Scientist: The target is endoribonuclease YbeY from Cyanophyceae.

Target sequence: MDPLADVYSGESDSPLSKLAAMPSSPEFDVVVETRHAQARMIAEEDWPTWFQRWATMVDLPPSPLGAYELSLTLTDDREIAELNGTYRQMDRPTDVLSFAALEDATPLAPELLETEPLYLGDIIISLDTAQRQADAAGHSLAWETVWLASHGFLHLLGWDHPDEEQLTAMLAKQDDLLQVIGWVSADRQG

Starting minibinder: DDLDDYRDVELEFSDGDTQLIRVERNGRVYPINRANFTPEQLEEFKRQRREIAYKYYQNWNVRP

Predicted starting complex, target first:
Amino acid sequence: MDPLADVYSGESDSPLSKLAAMPSSPEFDVVVETRHAQARMIAEEDWPTWFQRWATMVDLPPSPLGAYELSLTLTDDREIAELNGTYRQMDRPTDVLSFAALEDATPLAPELLETEPLYLGDIIISLDTAQRQADAAGHSLAWETVWLASHGFLHLLGWDHPDEEQLTAMLAKQDDLLQVIGWVSADRQG
Amino acid sequence: DDLDDYRDVELEFSDGDTQLIRVERNGRVYPINRANFTPEQLEEFKRQRREIAYKYYQNWNVRP
């Protein structure tokens, strides 16, 4: 009679196998293009982490893979003014431009989405303009850049601010987005 | 409606190869068969997605 013989059991009783069964969350691939010397103020690996956190706080369009992609370009006034002129007929810099794919209720190539992440679009930020705005507001360039990225992200998801009520809602959402990744007022960030 | 929902086109890369891509009317652009792309071709494709979309369809939402 062996009282210890009954403790050994099947393969799925391992505590490590239980830890691997986590709820699925959206996967984000962020293609970062750094075309400005100050872009190094933020580590490139932080961006996909932050967009993944933000993704838990917003409504995303359907993706069969549960995977998404966007591009983030950190550039200067010269490049963004050229883009603003080309795409908006405004020959001047701006702080951020967002290029959202059109929202279409009808899938155009659903079989490709079984093997491709859903592409959301492109966010372009001028760090020259962001620096001037950060200086005027009294907070860091890094804070301003993260704020502008959150603004561009909401635009990629179809948010807009044509009236005061929608602007207030968008700004409140951006506050929540910054807070979840630990970015608060510039006084605390420093 | 005269417009196709998408076009399949050849994209030429800096290495001289071409690959098939799909350009959708909604502004999305995808490789037809990702396995045919080298890693360098895939990066080159990703960097020019916006310009490719606008070449064929100019229906992006562009917002400040």
């Amino acid at each position: 009679m062996d009282p210890l013989a009954d403790v050994y059991s099947g393969e799925s009783d391992s505590p490590l196998s239980k830890l691997a069964a986590m709820p699925s969350s959206p996967e984000f691939d962020v293609v970062v293009e750094t075309r400005h010397a100050q872009a190094r103020m933020i580590a490139e690996e932080d961006w996909p982490t932050w967009f993944q956190r933000w993704a838990t706080m917003v409504d995303l369009p359907p993706s069969p893979l549960g995977a998404y992609e966007l591009s983030l370009t950190l550039t200067d006034d010269r490049e963004i003014a050229e883009l603003n002129g080309t795409y908006r007929q405004m020959d001047r810099p701006t702080d951020v431009l967002s290029f959202a794919a059109l929202e279409d209720a009808t899938p155009l190539a659903p079989e490709l989405l079984e093997t491709e992440p859903l592409y959301l679009g492109d966010i372009i930020i001028s760090l020259d303009t962001a620096q001037r705005q950060a200086d005027a507001a009294g907070h860091s360039l890094a804070w301003e850049t993260v704020w502008l990225a959150s603004h561009g992200f909401l635009h990629l998801l179809g948010w807009d601010h044509p009236d005061e009520e929608q602007l207030t809602a968008m700004l409140a959402k951006q506050d929540d987005l910054l807070q979840v990744i630990g970015w608060v007022s510039a006084d605390r960030q420093g | 409606d005269d417009l196709d929902d998408y076009r399949d086109v050849e994209l030429e890369f800096s290495d001289g190869d071409t690959q098939l891509i799909r350009v959708e009317r909604n502004g999305r652009v995808y490789p037809i068969n990702r396995a045919n792309f080298t890693p360098e071709q895939l990066e080159e494709f990703k960097r020019q997605r916006r310009e490719i979309a606008y070449k064929y369809y100019q229906n992006w939402n562009v917002r400040p």

Colleague: Every structure and outcome here is a computed prediction, and none is a measurement.

Scientist: What does alanine in place of Arg28, on the binder's third strand, do?

Colleague: It outperforms the starting design in silico by a wide margin and becomes the working design. Arginine lies against the target's Ala101 and Leu118, whereas alanine only grazes Ala101 and Tyr119. Nearby, binder Arg25 gains a salt bridge to Glu103, Asn26 a hydrogen bond to the Ala101 backbone, and Tyr30 contact with Leu112. Removing bulk probably lets these neighbors settle closer.

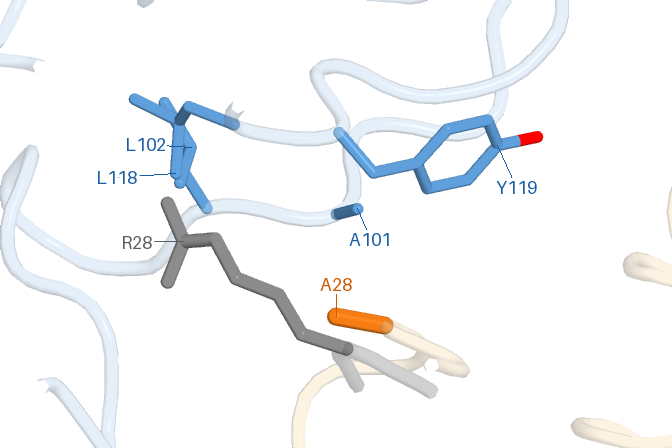
Alanine (new, orange) in place of Arg28 (old, gray), with target Ala101, Leu102, Leu118 and Tyr119 in blue. Throughout, dashed lines are the polar contacts of just the one model drawn; the text counts only contacts that most of the models share.

Scientist: And phenylalanine in place of Arg34, in a binder loop?

Colleague: Predicted binding is much weaker. Arginine forms a salt bridge with the target's Glu116, which an uncharged ring cannot replace. That may be the cause, though the variant has no reliable placement on the target.

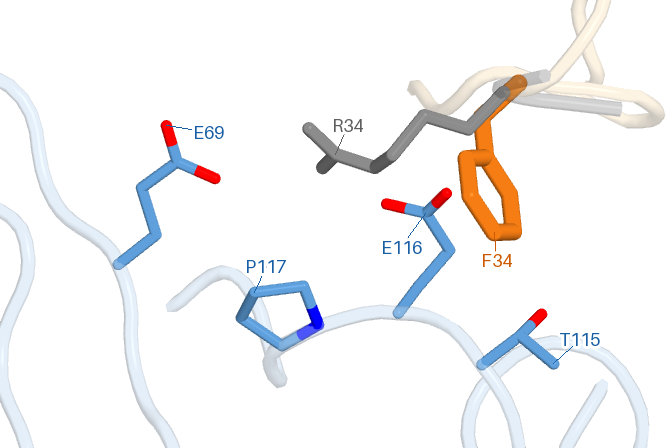
Phenylalanine in place of Arg34, overlaid on the earlier pose, near target Glu116 and Pro117.

Scientist: How about proline in place of Gly27, on the third strand?

Colleague: That mutation underperforms badly in silico. Glycine only brushes the target's Ala101, and with proline no convincing complex emerges. Contacts explain little here; perhaps the backbone needs a shape that proline's ring forbids.

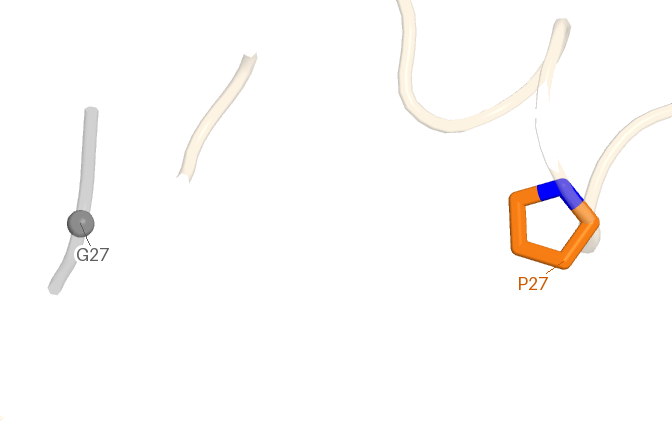
Proline in place of Gly27, overlaid on the earlier pose, with no target residue close enough to draw.

Scientist: What about valine in place of Pro64, at the binder's C-terminus?

Colleague: Predicted binding is essentially unchanged, so proline stays. Both residues rest on the target's Arg88 and hydrogen-bond to His155 through their backbone. A similar bond to His151 disappears, while binder Arg50 gains a salt bridge to Glu79. Either compact side chain seems adequate.

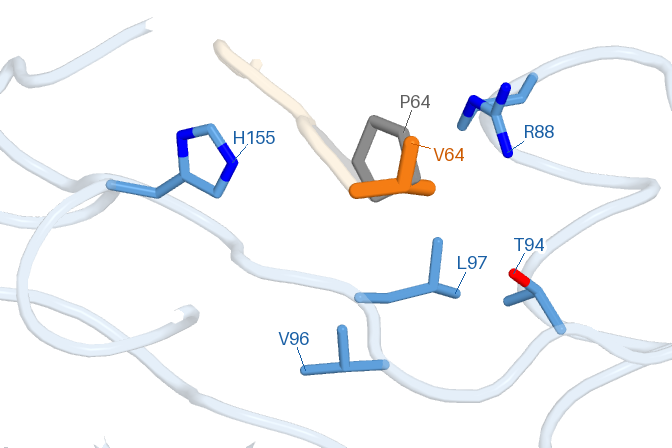
Valine in place of Pro64, with target Arg88, Val96 and His155.

Scientist: In the same loop, what does leucine in place of Trp60 give?

Colleague: Stronger predicted binding, and this becomes the working design. Tryptophan contacts the target's Phe99, while leucine reaches both Phe99 and Tyr87, suggesting that a smaller hydrophobic group fits these rings better. Binder Arg50 also leaves the vicinity of the target's like-charged Arg35, which may help. The gain comes although Arg63 stops packing on target Asp160 and Pro64 loses its bond to His151.

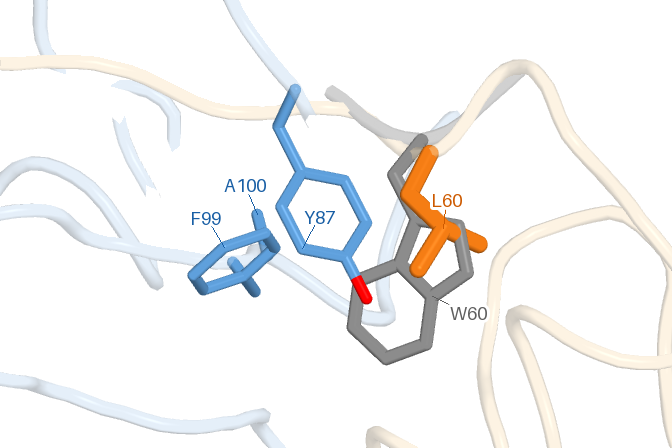
Leucine in place of Trp60, with target Tyr87, Phe99 and Ala100.

Scientist: The next step puts tryptophan in place of Tyr54, on the binder's helix.

Colleague: It underperforms the working design in silico. Either ring sits against the target's Thr86 and Tyr87, and binder Arg63 even regains its packing on Asp160. The contacts don't account for the decline, though the larger ring may fit less comfortably.

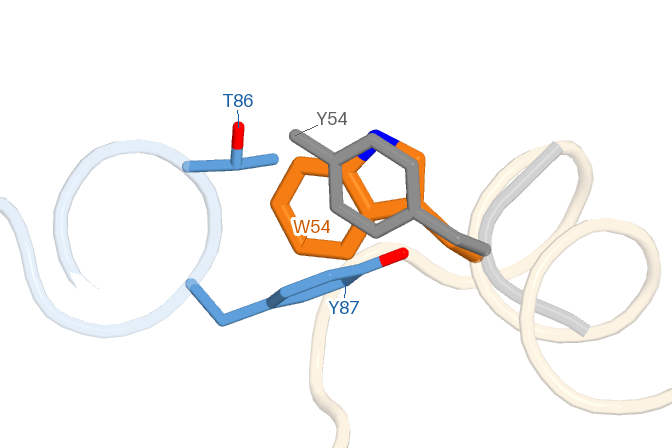
Tryptophan in place of Tyr54, with target Thr86 and Tyr87.

Scientist: Back on the third strand, how does leucine in place of Ala28 fare?

Colleague: Far weaker predicted binding results. Leucine meets the target's Leu102 and Pro107, where alanine skims Ala101 and Tyr119. Binder Arg34 gains a salt bridge to Glu69, but Asn26 loses its bond to Ala101, and Tyr30 loses its packing and hydrogen bond with Tyr119. Like arginine, leucine seems too large for its neighbors to seat well.

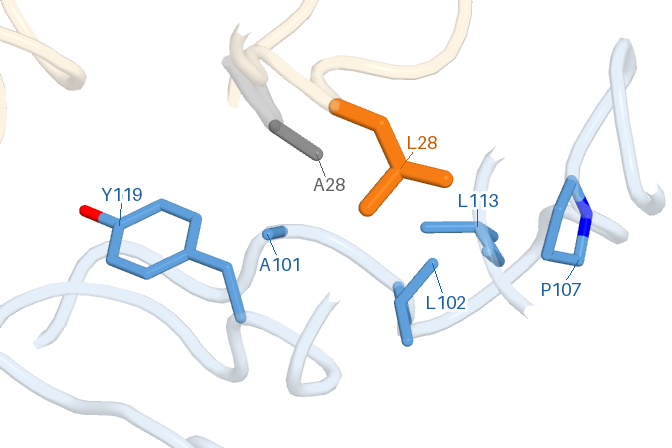
Leucine in place of Ala28, with target Ala101, Leu102, Pro107 and Tyr119.

Scientist: And leucine in place of Tyr30, on that same strand?

Colleague: In silico it underperforms heavily. Tyrosine spreads across the target's Leu112, Leu113, Glu116 and Tyr119, and hydrogen-bonds to the Tyr119 backbone. The variant's position is uncertain, but leucine has neither the broad ring nor the hydroxyl that appear to suit this patch.

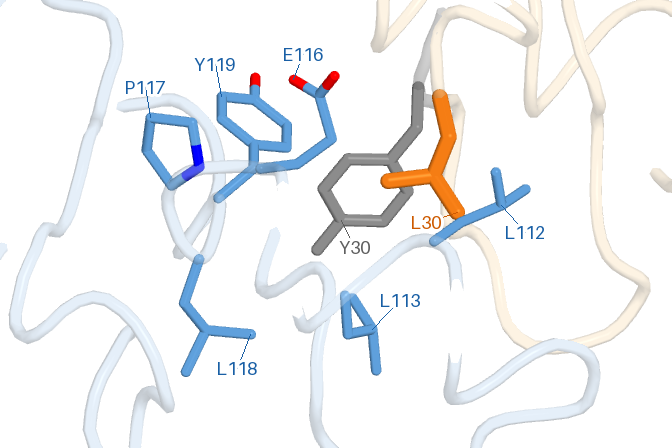
Leucine in place of Tyr30, with target Leu112, Leu113, Glu116 and Tyr119.

Scientist: What happens with isoleucine in place of Arg63, in the terminal loop?

Colleague: Predicted binding is far weaker. Arginine pairs backbone to backbone with the target's Ser98, lies on His155 and forms a salt bridge with Asp160. Isoleucine yields no dependable complex, plausibly because a short, nonpolar side chain suits this polar site poorly.

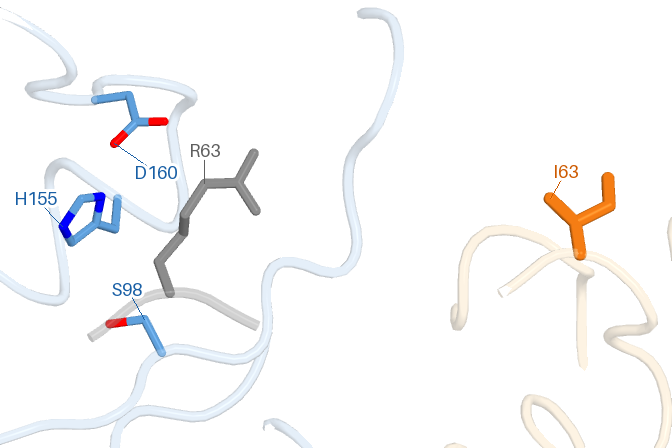
Isoleucine in place of Arg63, overlaid on the earlier pose, with target Ser98, His155 and Asp160.

Scientist: How does histidine in place of Pro31, on the third strand, compare?

Colleague: It underperforms by a large margin in silico. Histidine keeps proline's contact with the target's Glu116 and adds a hydrogen bond to it, while binder Arg63 gains packing on Asp160. Those contacts don't explain the result; proline's rigidity may matter more.

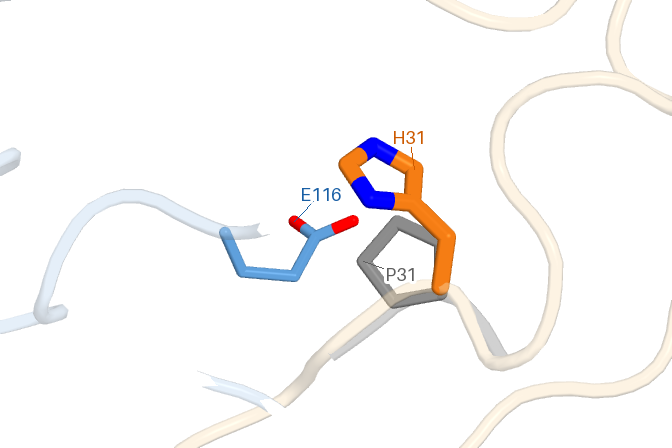
Histidine in place of Pro31, with target Glu116.

Scientist: What about leucine in place of Arg63?

Colleague: Here too, predicted binding is much weaker. No trustworthy arrangement replaces arginine's contacts with the target's Ser98, His155 and Asp160. Since leucine and isoleucine branch differently yet fare alike, the likelier problem is lost length and polarity.

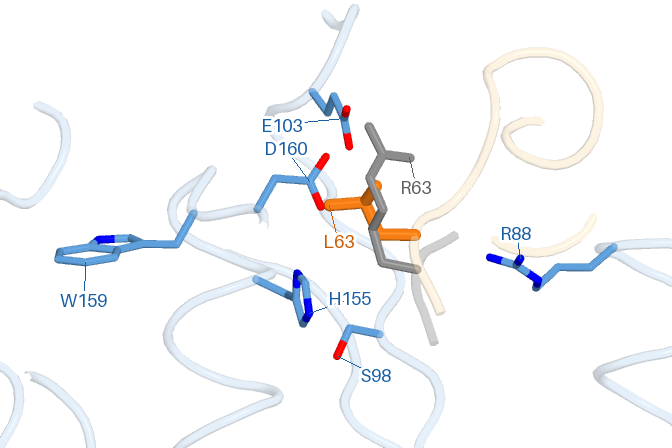
Leucine in place of Arg63, with target Ser98, His155, Trp159 and Asp160.

Scientist: And serine in place of Asn26, in the loop before the third strand?

Colleague: This step outperforms the working design in silico and is carried forward. Serine retains the hydrogen bond to the target's Ala101 backbone and the contact with Leu108, while its packing shifts from Ala101 to Leu102. Farther off, binder Arg50 gains a hydrogen bond to Tyr87, and Arg63 packs on Asp160. A shorter polar group may make the same bond with less crowding.

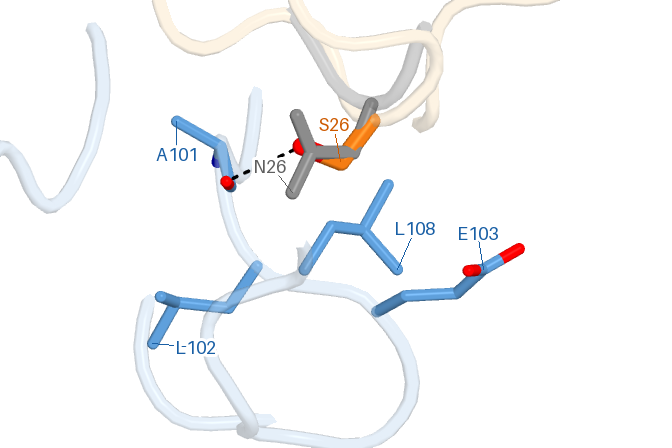
Serine in place of Asn26, with target Ala101, Leu102, Glu103 and Leu108.

Scientist: On the second strand, what does tyrosine in place of Glu24 do?

Colleague: Predicted binding is weaker. Like glutamate, tyrosine touches the target's Leu108 and hydrogen-bonds to the Ala109 backbone, and it also reaches Thr106 and Leu112. However, binder Tyr6 loses contact with Ala109, and Arg22 loses both Glu111 and Leu112. The ring's added packing seems to come at its neighbors' expense.

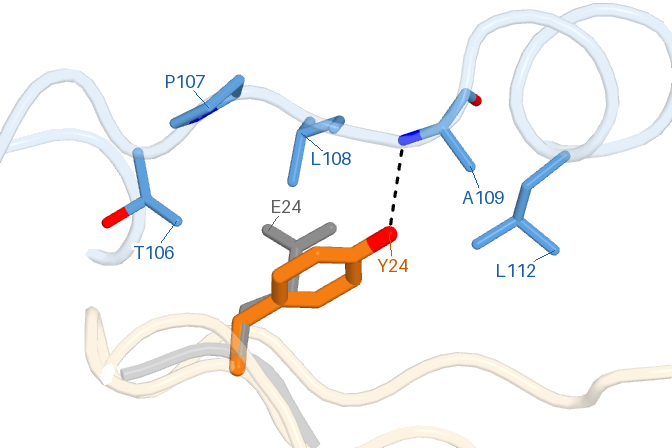
Tyrosine in place of Glu24, with target Thr106, Leu108, Ala109 and Leu112.

Scientist: How about glutamine in place of Arg22, also on that strand?

Colleague: The mutation underperforms in silico. Glutamine still rests on the target's Leu112 but cannot keep the salt bridge to Glu111, and binder Arg50 loses its bond to Tyr87. Positive charge appears useful here.

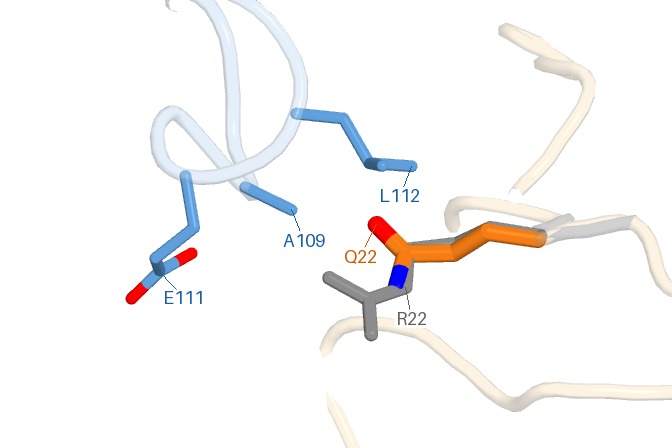
Glutamine in place of Arg22, with target Ala109, Glu111 and Leu112.

Scientist: What comes of lysine in place of Asn61, in the terminal loop?

Colleague: Much weaker predicted binding. Asparagine lies against the target's Ala100 and pairs with its backbone; lysine contacts Glu103 instead. Binder Tyr6 and Glu24 also lose their contacts with Ala109, and Arg22 its salt bridge to Glu111. The longer side chain may pull the loop out of register and shift the binder.

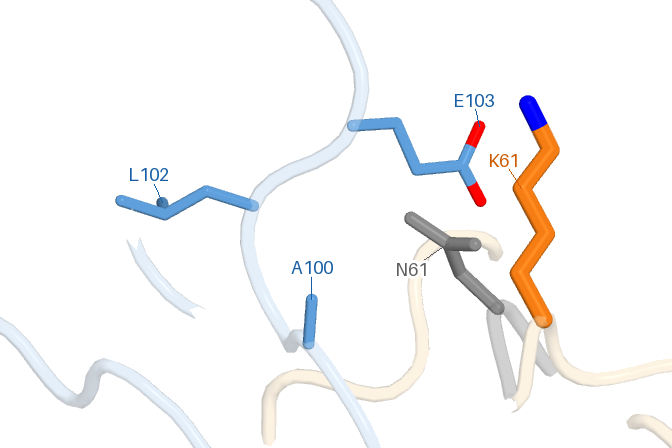
Lysine in place of Asn61, with target Ala100, Leu102 and Glu103.

Scientist: With Ser26 now present, how does tryptophan in place of Tyr54 fare?

Colleague: It underperforms sharply in silico. Tyrosine sits on the target's Thr86 and Tyr87, whereas this variant cannot be placed with confidence. Both backgrounds favor tyrosine, though the reason for the larger drop is unclear.

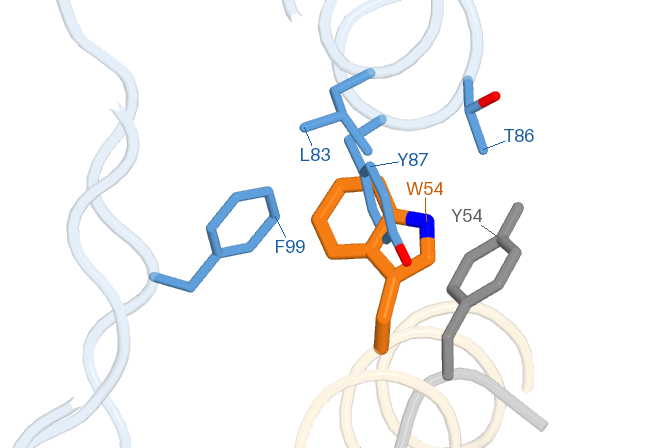
Tryptophan in place of Tyr54, overlaid on the earlier pose, with target Leu83, Thr86, Tyr87 and Phe99.

Scientist: And isoleucine in place of Arg63 in this background?

Colleague: Predicted binding is again far weaker, with no credible complex. In this working design, arginine pairs with the target's Ser98 backbone and packs on His155 and Asp160 without a salt bridge. Its reach and shape may therefore matter alongside its charge.

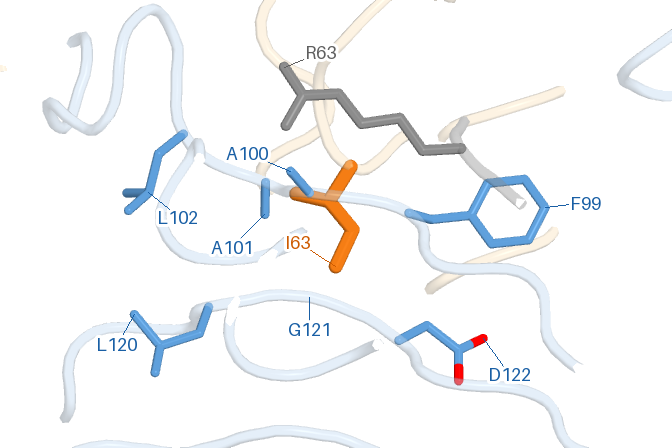
Isoleucine in place of Arg63, overlaid on the earlier pose, with target Phe99, Ala100, Ala101 and Asp122.

Scientist: What does serine in place of Glu24 give?

Colleague: It underperforms the working design in silico. Serine keeps contact with the target's Leu108 but loses the hydrogen bond to Ala109. Binder Tyr6 moves from Ala109 to Leu108 and Ser26 picks up Glu103, while Arg25 loses both Glu103 and Leu108. Tyrosine keeps the Ala109 bond and still does worse, so glutamate's value may lie in positioning its neighbors.

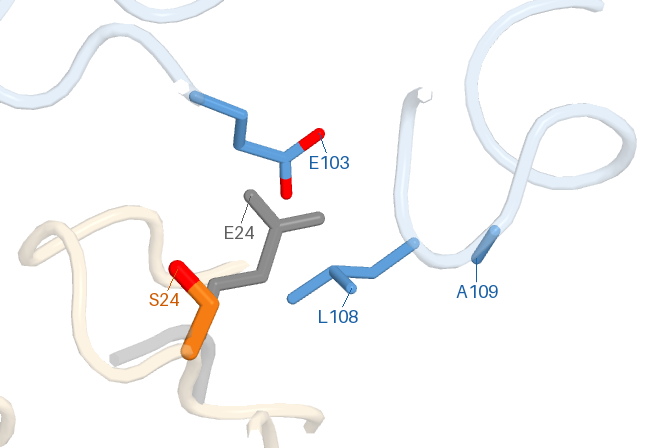
Serine in place of Glu24, with target Glu103, Leu108 and Ala109.

Scientist: Which design comes out best overall?

Colleague: The one carrying Ala28, Leu60 and Ser26. Its predicted binding is far stronger than the starting design's, and its interface is modelled with confidence.

Final sequence: DDLDDYRDVELEFSDGDTQLIRVERSGAVYPINRANFTPEQLEEFKRQRREIAYKYYQNLNVRP

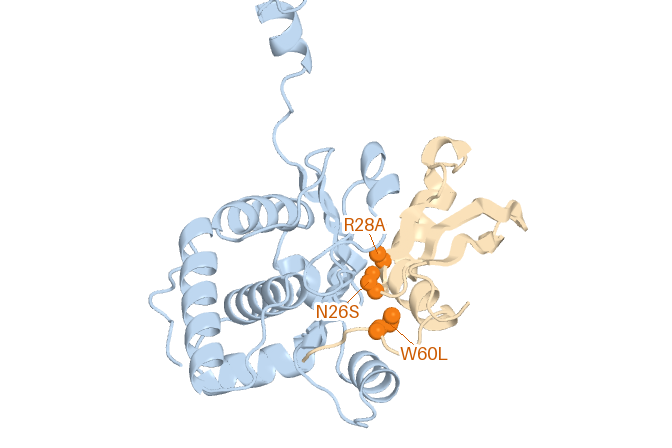
The final complex, with the target pale blue, the binder pale orange and the side chains that differ from the start as orange spheres.

Scientist: So what does this target want from a binder?

Colleague: Along the target's loop region from Ala101 to Tyr119, the predictions favor small binder residues at 26 and 28, with a hydrogen-bonding group at 26. They favor Tyr30 over the target's leucines, Glu24 beside Ala109, and Gly27 and Pro31 left intact. Binder Arg22, Arg25 and Arg34 meet target Glu111, Glu103 and Glu116. On the binder's helix, Lys46, Arg47, Arg49 and Arg50 likewise pair with acidic target residues, although no step tests them.

Around the target's Tyr87 and Phe99, the predictions favor moderately sized groups: binder Tyr54 and Leu60, alongside the untested Val62. Binder Asn61 and Arg63 pair with the target's backbone at Ala100 and Ser98, and arginine's long side chain reaches His155 and Asp160. Position 64 accepts proline or valine.

The changes to avoid, on these predictions, are bulk at 28, tryptophan at 54 or 60, lysine at 61, and uncharged replacements for the arginines at 22, 34 and 63. Every retained mutation makes a side chain smaller, and an added contact is a poor trade when neighboring residues lose theirs.